Editing a minibinder against a putative nickel-responsive regulator

The target, a putative nickel-responsive regulator from Dictyoglomus turgidum or one domain of it: MAKIVRFGVSIEEDLLENFDKIIEDKGYNSRSEAIRDLIRDYIIKEKWNLKKEKVAGSISLIYEHDVYGLSEKLTDIQHHYHDVIISTLHVHLDEKNCMEVILVRGKVEKIKRLYDELSSLKWVRHTNIAITDII

The starting binder, 76 residues long: GSDSDSESDDRDLIAILALRSLAPPLRRVGNPETARRAAERIARQVRRRLSENPRSRRRLREAIRYLRSQGIEVRQ

Predicted starting complex, target first:
Amino acid sequence: MAKIVRFGVSIEEDLLENFDKIIEDKGYNSRSEAIRDLIRDYIIKEKWNLKKEKVAGSISLIYEHDVYGLSEKLTDIQHHYHDVIISTLHVHLDEKNCMEVILVRGKVEKIKRLYDELSSLKWVRHTNIAITDII
Amino acid sequence: GSDSDSESDDRDLIAILALRSLAPPLRRVGNPETARRAAERIARQVRRRLSENPRSRRRLREAIRYLRSQGIEVRQ
Repeated sequence: MAKIVRFGVSIEEDLLENFDKIIEDKGYNSRSEAIRDLIRDYIIKEKWNLKKEKVAGSISLIYEHDVYGLSEKLTDIQHHYHDVIISTLHVHLDEKNCMEVILVRGKVEKIKRLYDELSSLKWVRHTNIAITDII
Repeated sequence: GSDSDSESDDRDLIAILALRSLAPPLRRVGNPETARRAAERIARQVRRRLSENPRSRRRLREAIRYLRSQGIEVRQ
């Protein structure tokens, strides 16, 4: 059960003014709402800094979906790495080309192996990986 | 509980950052209309998977704004 605690802070006037403008632009309804998000984000960031061995991110790739056996091979590779894959997003770019975005979280070494396997496929193009230290 | 909420927040953030990180690969597609449609479809998939919290919705709007700033003219 969450308990609500009130606390006060002293803050420079110009700093608070800038903060108010920013949170209004972001669509916050109150300072309290914004501050709770900041505290959560800070805690998450510190948790990731303490656990560098585990990361989150995404791998994106473009491939021709009609290449014989490629879709099956992509599926087999992803099944092998299911423990680091959160989900996948798929979009057709045109009649021949697909983009797949694989959301990952887990040990950095296993995610790197997944990336290397996907990048090594002849018929896969434009493989990109983005790792975040925020998570 | 709170573990479930933290896991949901992490998944939302990963999806949103993934969308934001697509600017470089989408620019390499070469056709602006193709890139826009792809970004819109991916944004819809992300939106459908987001938890119902205002923080995730704000972050999604920011990621879309970022894509627009990168030349990927995501519509609603």

The site is mostly a face of beta strands. The binder's first helix lies across target I86, V101, M99 and T132, its second meets target L89, V91 and L93, and its third starts out with salt bridges to target E33, D37 and D41. Every structure and every change in binding here is computed, with no measurement to confirm it. Each variant edits the working design, the best binder so far, and is compared with it.

How would R49M and R59D change the binder's engagement with the target? They are predicted to strengthen it, and both enter the working design. R49, on helix 2, hydrogen-bonded to the backbone of target T88 and lay against L89; methionine rests on target L103 instead. On helix 3, R59D gives up a salt bridge to target D41. Binder S21 loses its hydrogen bond to target S58, while R11 escapes the like charge of target R105. A greasy side chain plausibly suits this greasy patch, though neither edit is tested alone.

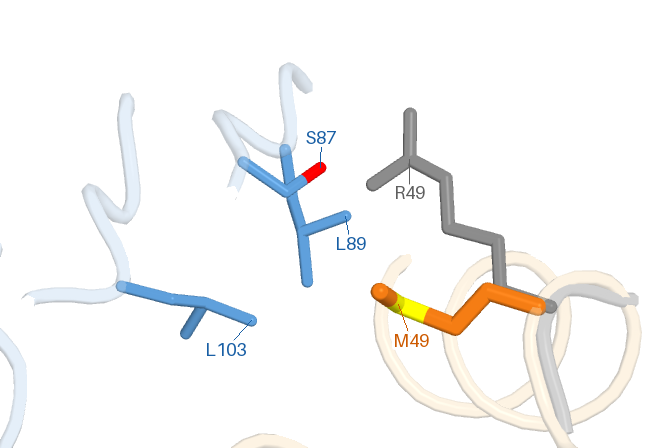
R49M near target S87, L89 and L103, with the old binder laid onto the new pose; old side chains are gray, new ones orange and target residues blue. Dashes in these pictures mark polar contacts in a single prediction; the text follows the consensus of the predictions, so the two can differ.

Does binding drop with L17Y and A18P? Yes, the prediction falls sharply, and no reliable pose emerges. L17 sat against target T132, and A18 grazed target S58, V101 and L103. Proline lacks the backbone hydrogen that a helix needs, so it may disrupt helix 1, but the tyrosine could contribute too.

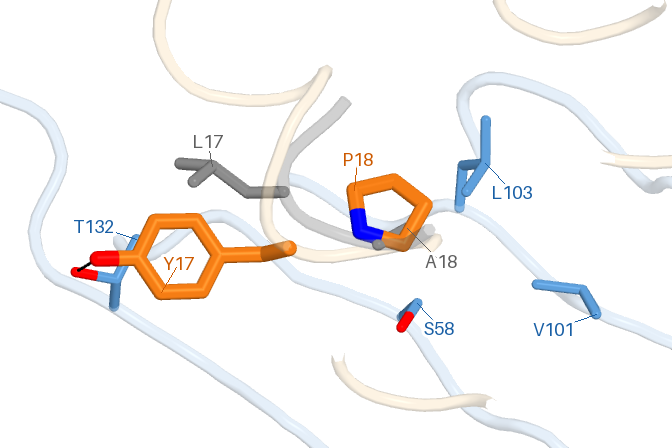
L17Y and A18P with target S58, V101, L103 and T132.

Do L22F, L26F, R27D and R37K tend to improve or spoil binding? They are predicted to spoil it badly, leaving the pose uncertain. The two leucines of helix 1 lay on target V101 and M99, while R27 had no lasting contact and R37 only brushed target L93. Aromatic rings may crowd the sheet here, though the blame cannot be divided.

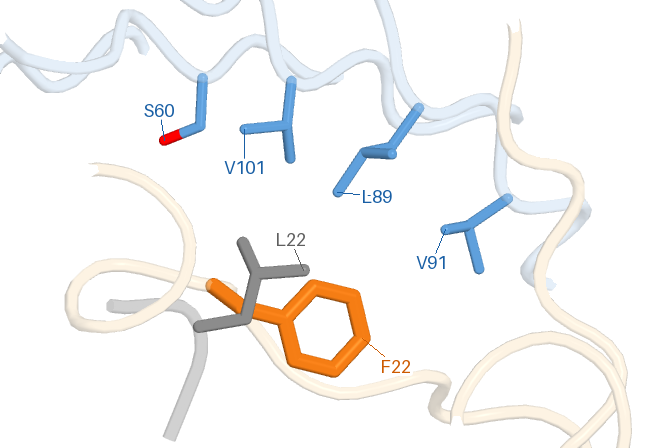
L22F with target S60, L89, V91 and V101.

If L13F, A15S, R28Q and Y66N were the only differences, would binding stay the same? Yes, roughly, in the model, and they are not kept. Along helix 1, position 13 moves from target I134 to T132, position 15 still skims target L103, and Q28 adds a hydrogen bond to its contact with target H126. Position 66 stays out of the interface. New contacts with target S60 and L93 may offset those lost with V101 and L103.

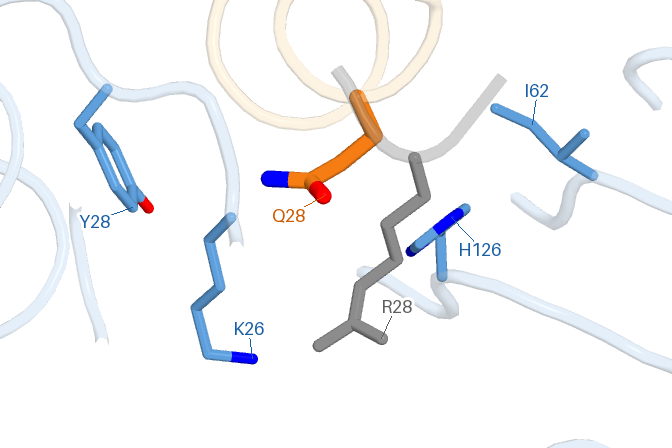
R28Q with target K26, Y28, I62 and H126.

What do V29A and Y66L do to engagement? They greatly weaken it in the prediction. V29 lightly touched target I62 and L93, and alanine loses that touch. Neither residue at 66, on helix 3, holds a contact. Such small changes do not explain so large a fall.

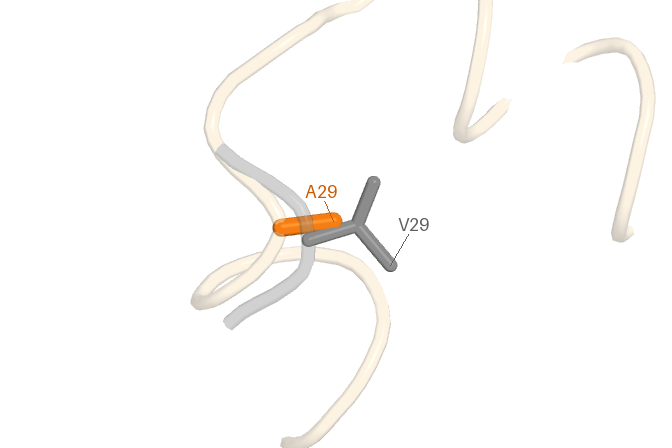
V29A, with the old binder laid onto the new pose and no target residue close enough to draw.

Is there a drop in binding with L26W and I42M? Yes, a steep predicted one, with no dependable pose. L26 leaned on target M99, and I42, on helix 2, on target V91. Both replacements are hydrophobic, so shape is the likelier problem: tryptophan is much bulkier, and methionine is longer and more flexible.

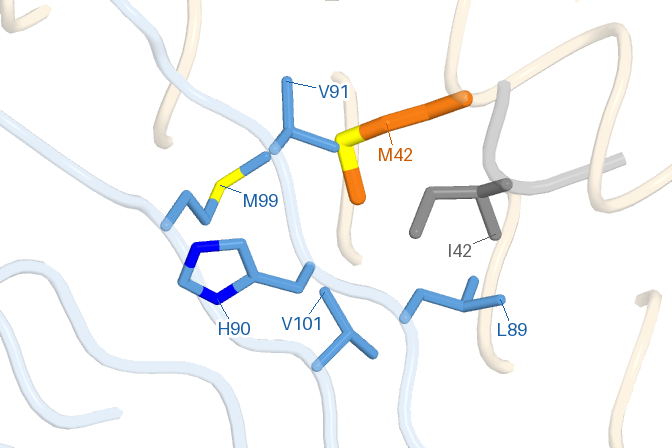
I42M with target L89, H90, V91, M99 and V101.

Would I14A, Q45V, M49A and Q70E help or harm binding? They are expected to harm it considerably. I14 nestled among target A56, I86, R105 and I134, whereas alanine meets just G57. V45 still touches target L89 but cannot make glutamine's hydrogen bond to the backbone of target H90. A49 lets go of target L103, and position 70 remains marginal. Trimming side chains on both main helices probably removes too much of the grip.

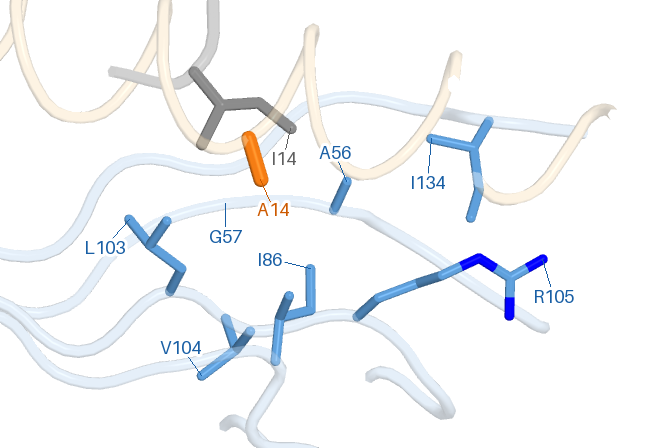
I14A with target A56, G57, I86, L103, V104, R105 and I134.

With only R28N and I42Y changed, would binding be the same? No, it is computed to decrease greatly, and the binder has no trustworthy placement. R28 lay against target H126 and I42 against target V91. Glutamine was tolerated at 28, which casts more suspicion on the large, polar-tipped tyrosine without clearing the asparagine.

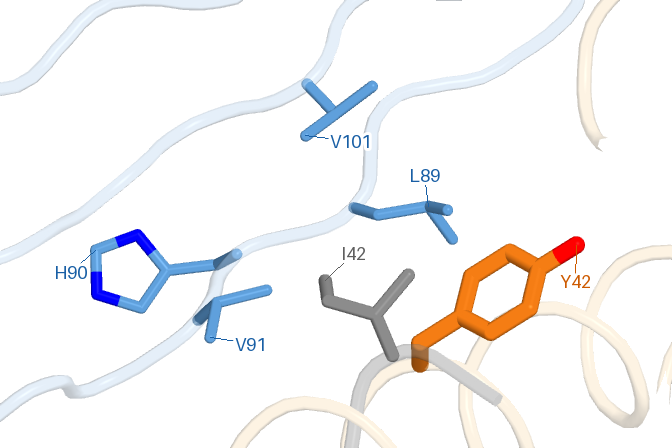
I42Y with target L89, H90, V91 and V101.

How does engagement respond to A18S, R20V, R27M and R28S? The model has it weakening severely. S18 grazes much the same target residues as alanine did, positions 20 and 27 make no regular contact, and S28 nearly loses target H126. A hydroxyl beside target V101 and L103 may be unwelcome, but the contacts leave the size of the loss unexplained.

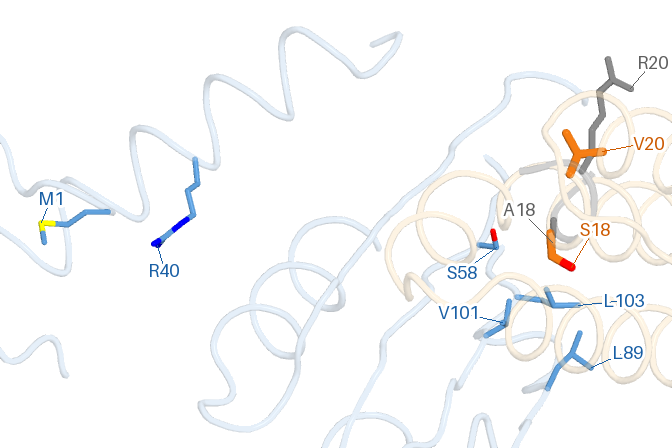
A18S and R20V with target M1, R40, S58, L89, V101 and L103.

Do D10Q and R41S make binding drop? No, predicted binding holds about steady, and the working design stays as it is. The salt bridge from D10 to target R105 becomes a hydrogen bond. S41 keeps contact with target V91 but loses arginine's bond to the backbone of target H92. Neither original interaction seems essential.

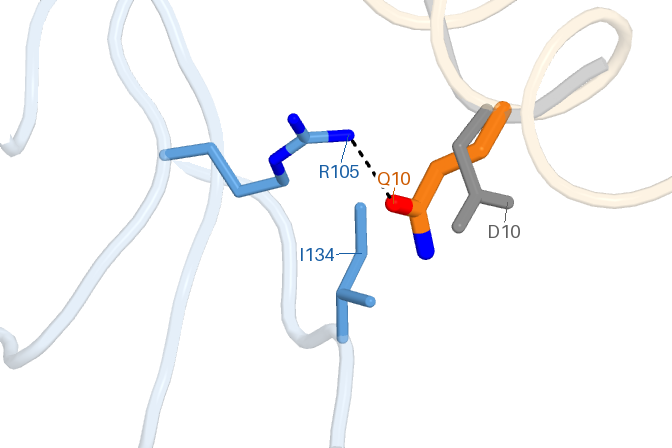
D10Q near target R105 and I134, with the old binder laid onto the new pose.

Are D10E, L13R, V29I and I42L likely to improve or spoil binding? They are predicted to improve it, and all are carried forward. E10 keeps the salt bridge to target R105 and also reaches I134. R13 trades contact with target I134 for a hydrogen bond to the backbone of I135. I29 settles onto target L93, and L42 spreads from target V91 to L89 and V101 as well. Modest changes in length and branching seem to fill the interface better, although the credit belongs to the group.

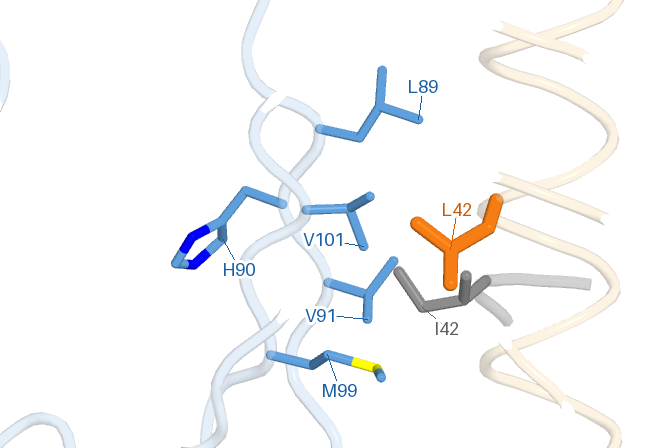
I42L with target L89, H90, V91, M99 and V101.

If A15F and Q45E were the only edits, would binding be unchanged? No, it would fall a long way, according to the prediction. F15 presses on target S87 and L103, where alanine hardly reached L103. E45 loses the hydrogen bond to target H90 and most of its contact with L89, and binder R11, R13 and M49 lose contacts too. Glutamate cannot donate a hydrogen bond as glutamine does, and the ring may displace its neighbors.

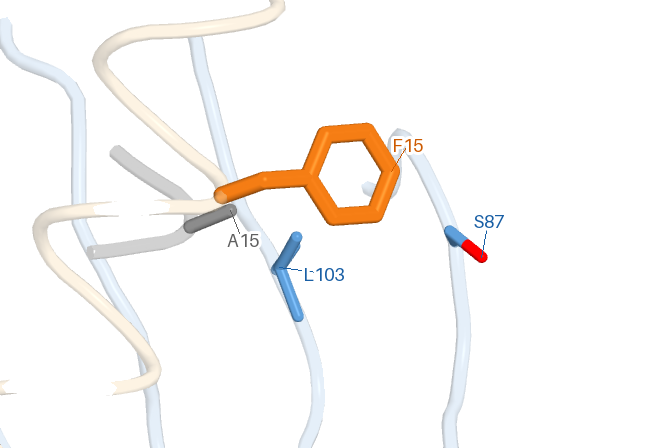
A15F with target S87 and L103.

How would L17F and S21A alter engagement? They strengthen it in the model, and both join the working design. L17 rested on target T132, while phenylalanine covers G57, A130 and I131 as well. S21 had regained its hydrogen bond to target S58, which alanine gives up for a light touch. Binder I14 recovers target I134, while R13 loses I135 and P25 loses M99. The small target residues G57 and A130 probably leave room for a flat ring.

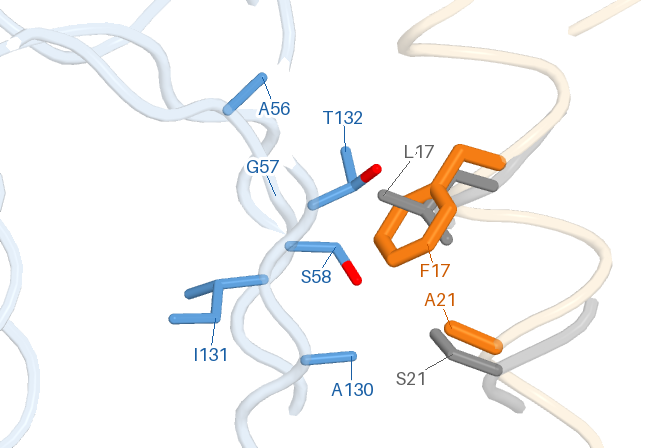
L17F and S21A with target A56, G57, S58, A130, I131 and T132.

Does binding slip with E10Q and V46I? No, it is expected to stay about level, so neither is adopted. Glutamine again replaces the salt bridge to target R105 with a hydrogen bond. On helix 2, I46 firms up a faint contact with target L89, while binder I14 loses target I134. Once more, the charge at 10 looks optional.

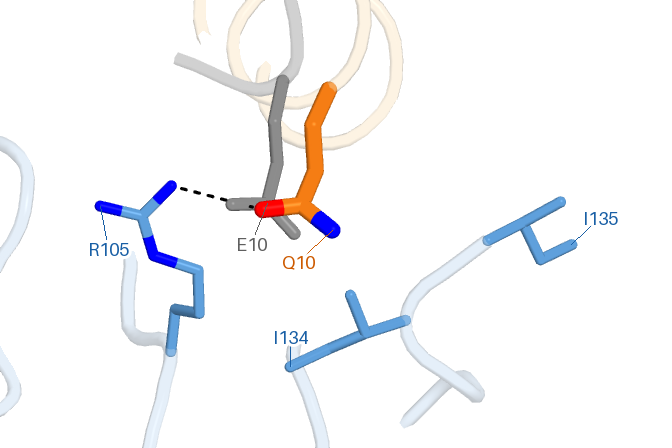
E10Q with target R105, I134 and I135.

Would F17M and L42N be good or bad for binding? The prediction is much worse, with no convincing pose. F17 covered the patch from target G57 to T132, and L42 lay among target L89, V91 and V101. Asparagine would put a polar amide in that oily cluster while methionine removes the ring, and either could be costly.

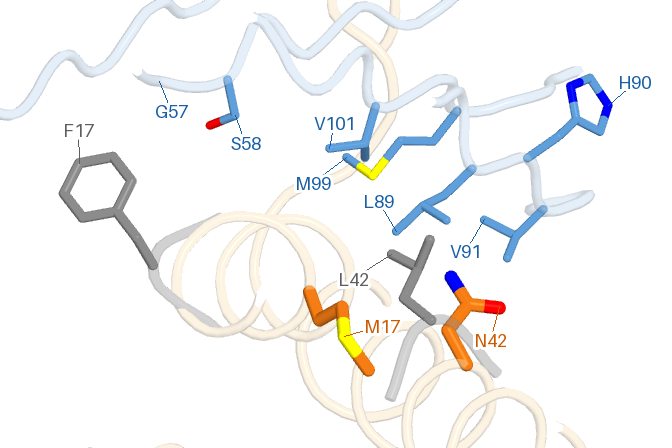
F17M and L42N, laid onto the earlier design's pose, with target G57, S58, L89, H90, V91, M99 and V101.

Would binding remain the same with just P25E and L26F? Yes, about the same by computation, and the working design stands. E25 keeps proline's contact with target N128 and adds a hydrogen bond to H126, while F26 largely loses leucine's contact with target M99. The gain and loss may cancel, and a ring at 26 is evidently tolerable in this setting.

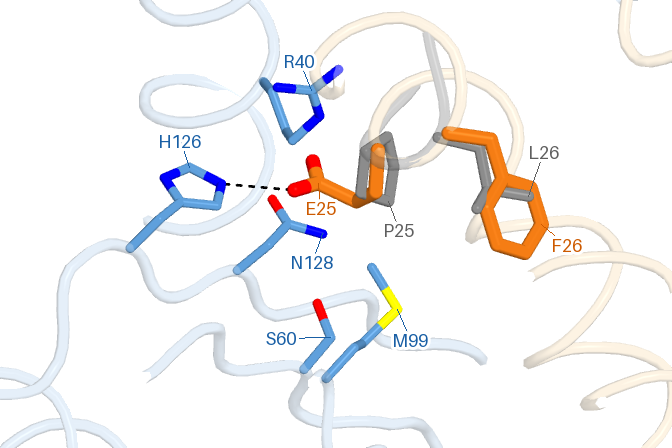
P25E and L26F near target R40, S60, M99, H126 and N128, with the old binder laid onto the new pose.

What happens to engagement with F17L and L22F? It is predicted to weaken greatly. L17 touches the same target residues as the ring did. F22 adds target M99 to its contact with V101, but binder P25 and L26 lose target N128 and M99. Leucine served at 17 before, and both variants containing F22 fare poorly, suggesting that this ring props the helix away from the sheet.

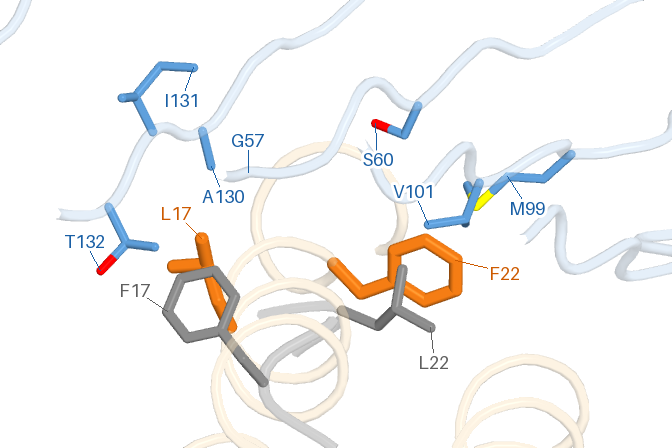
F17L and L22F with target G57, S60, M99, V101, A130, I131 and T132.

Does binding fall with L22A and P25T? No, it holds roughly steady in the model, and the edits are not kept. A22 only skims target V101 and M99, where leucine sat firmly on V101. T25 leaves target N128, hydrogen-bonds to target S60 and the backbone of H126, and meets I62 and M99. These gains may compensate for the smaller side chain at 22.

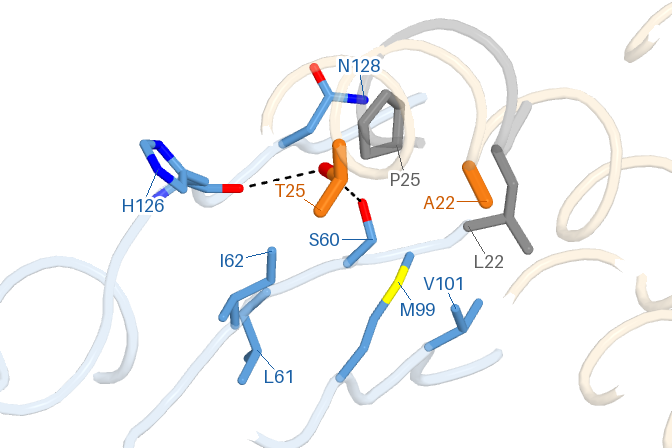
P25T and L22A with target S60, L61, I62, M99, V101, H126 and N128.

The best design overall carries D10E, L13R, L17F, S21A, V29I, I42L, R49M and R59D. It has a confidently modelled interface and is predicted to bind far better than the start.

Its sequence: GSDSDSESDERDRIAIFALRALAPPLRRIGNPETARRAAERLARQVRRMLSENPRSRRDLREAIRYLRSQGIEVRQ

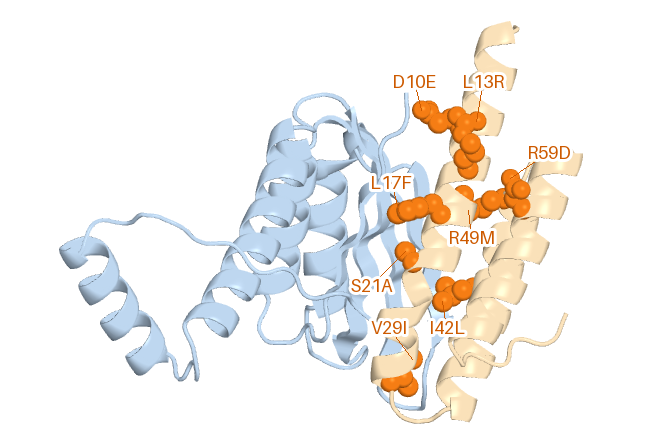
The final complex, with the target pale blue, the binder pale orange and side chains that differ from the start as orange spheres.

The predictions favor a closely fitted hydrophobic surface on the binder's first two helices. On helix 1, that means I14 beside target A56 and I86, phenylalanine at 17 over target G57 and A130, and medium aliphatic side chains at 22, 26 and 29 for target V101, M99 and L93. On helix 2, it means leucine at 42 among target L89, V91 and V101, and methionine at 49 on target L103.

Polar contacts finish the interface. Glutamine at 45 bonds to the backbone of target H90, and both variants replacing it fare poorly. Position 10 can meet target R105 with an acid or an amide, and position 25 accepts polar side chains. The salt bridges of helix 3 are absent from the final interface.

The predictions argue against rings at 15, 22 or 42, tryptophan at 26, proline or serine at 18, methionine or asparagine at 42, and trimming 14, 29 or 49 to alanine. Each appeared alongside other edits, so these cautions are inferences.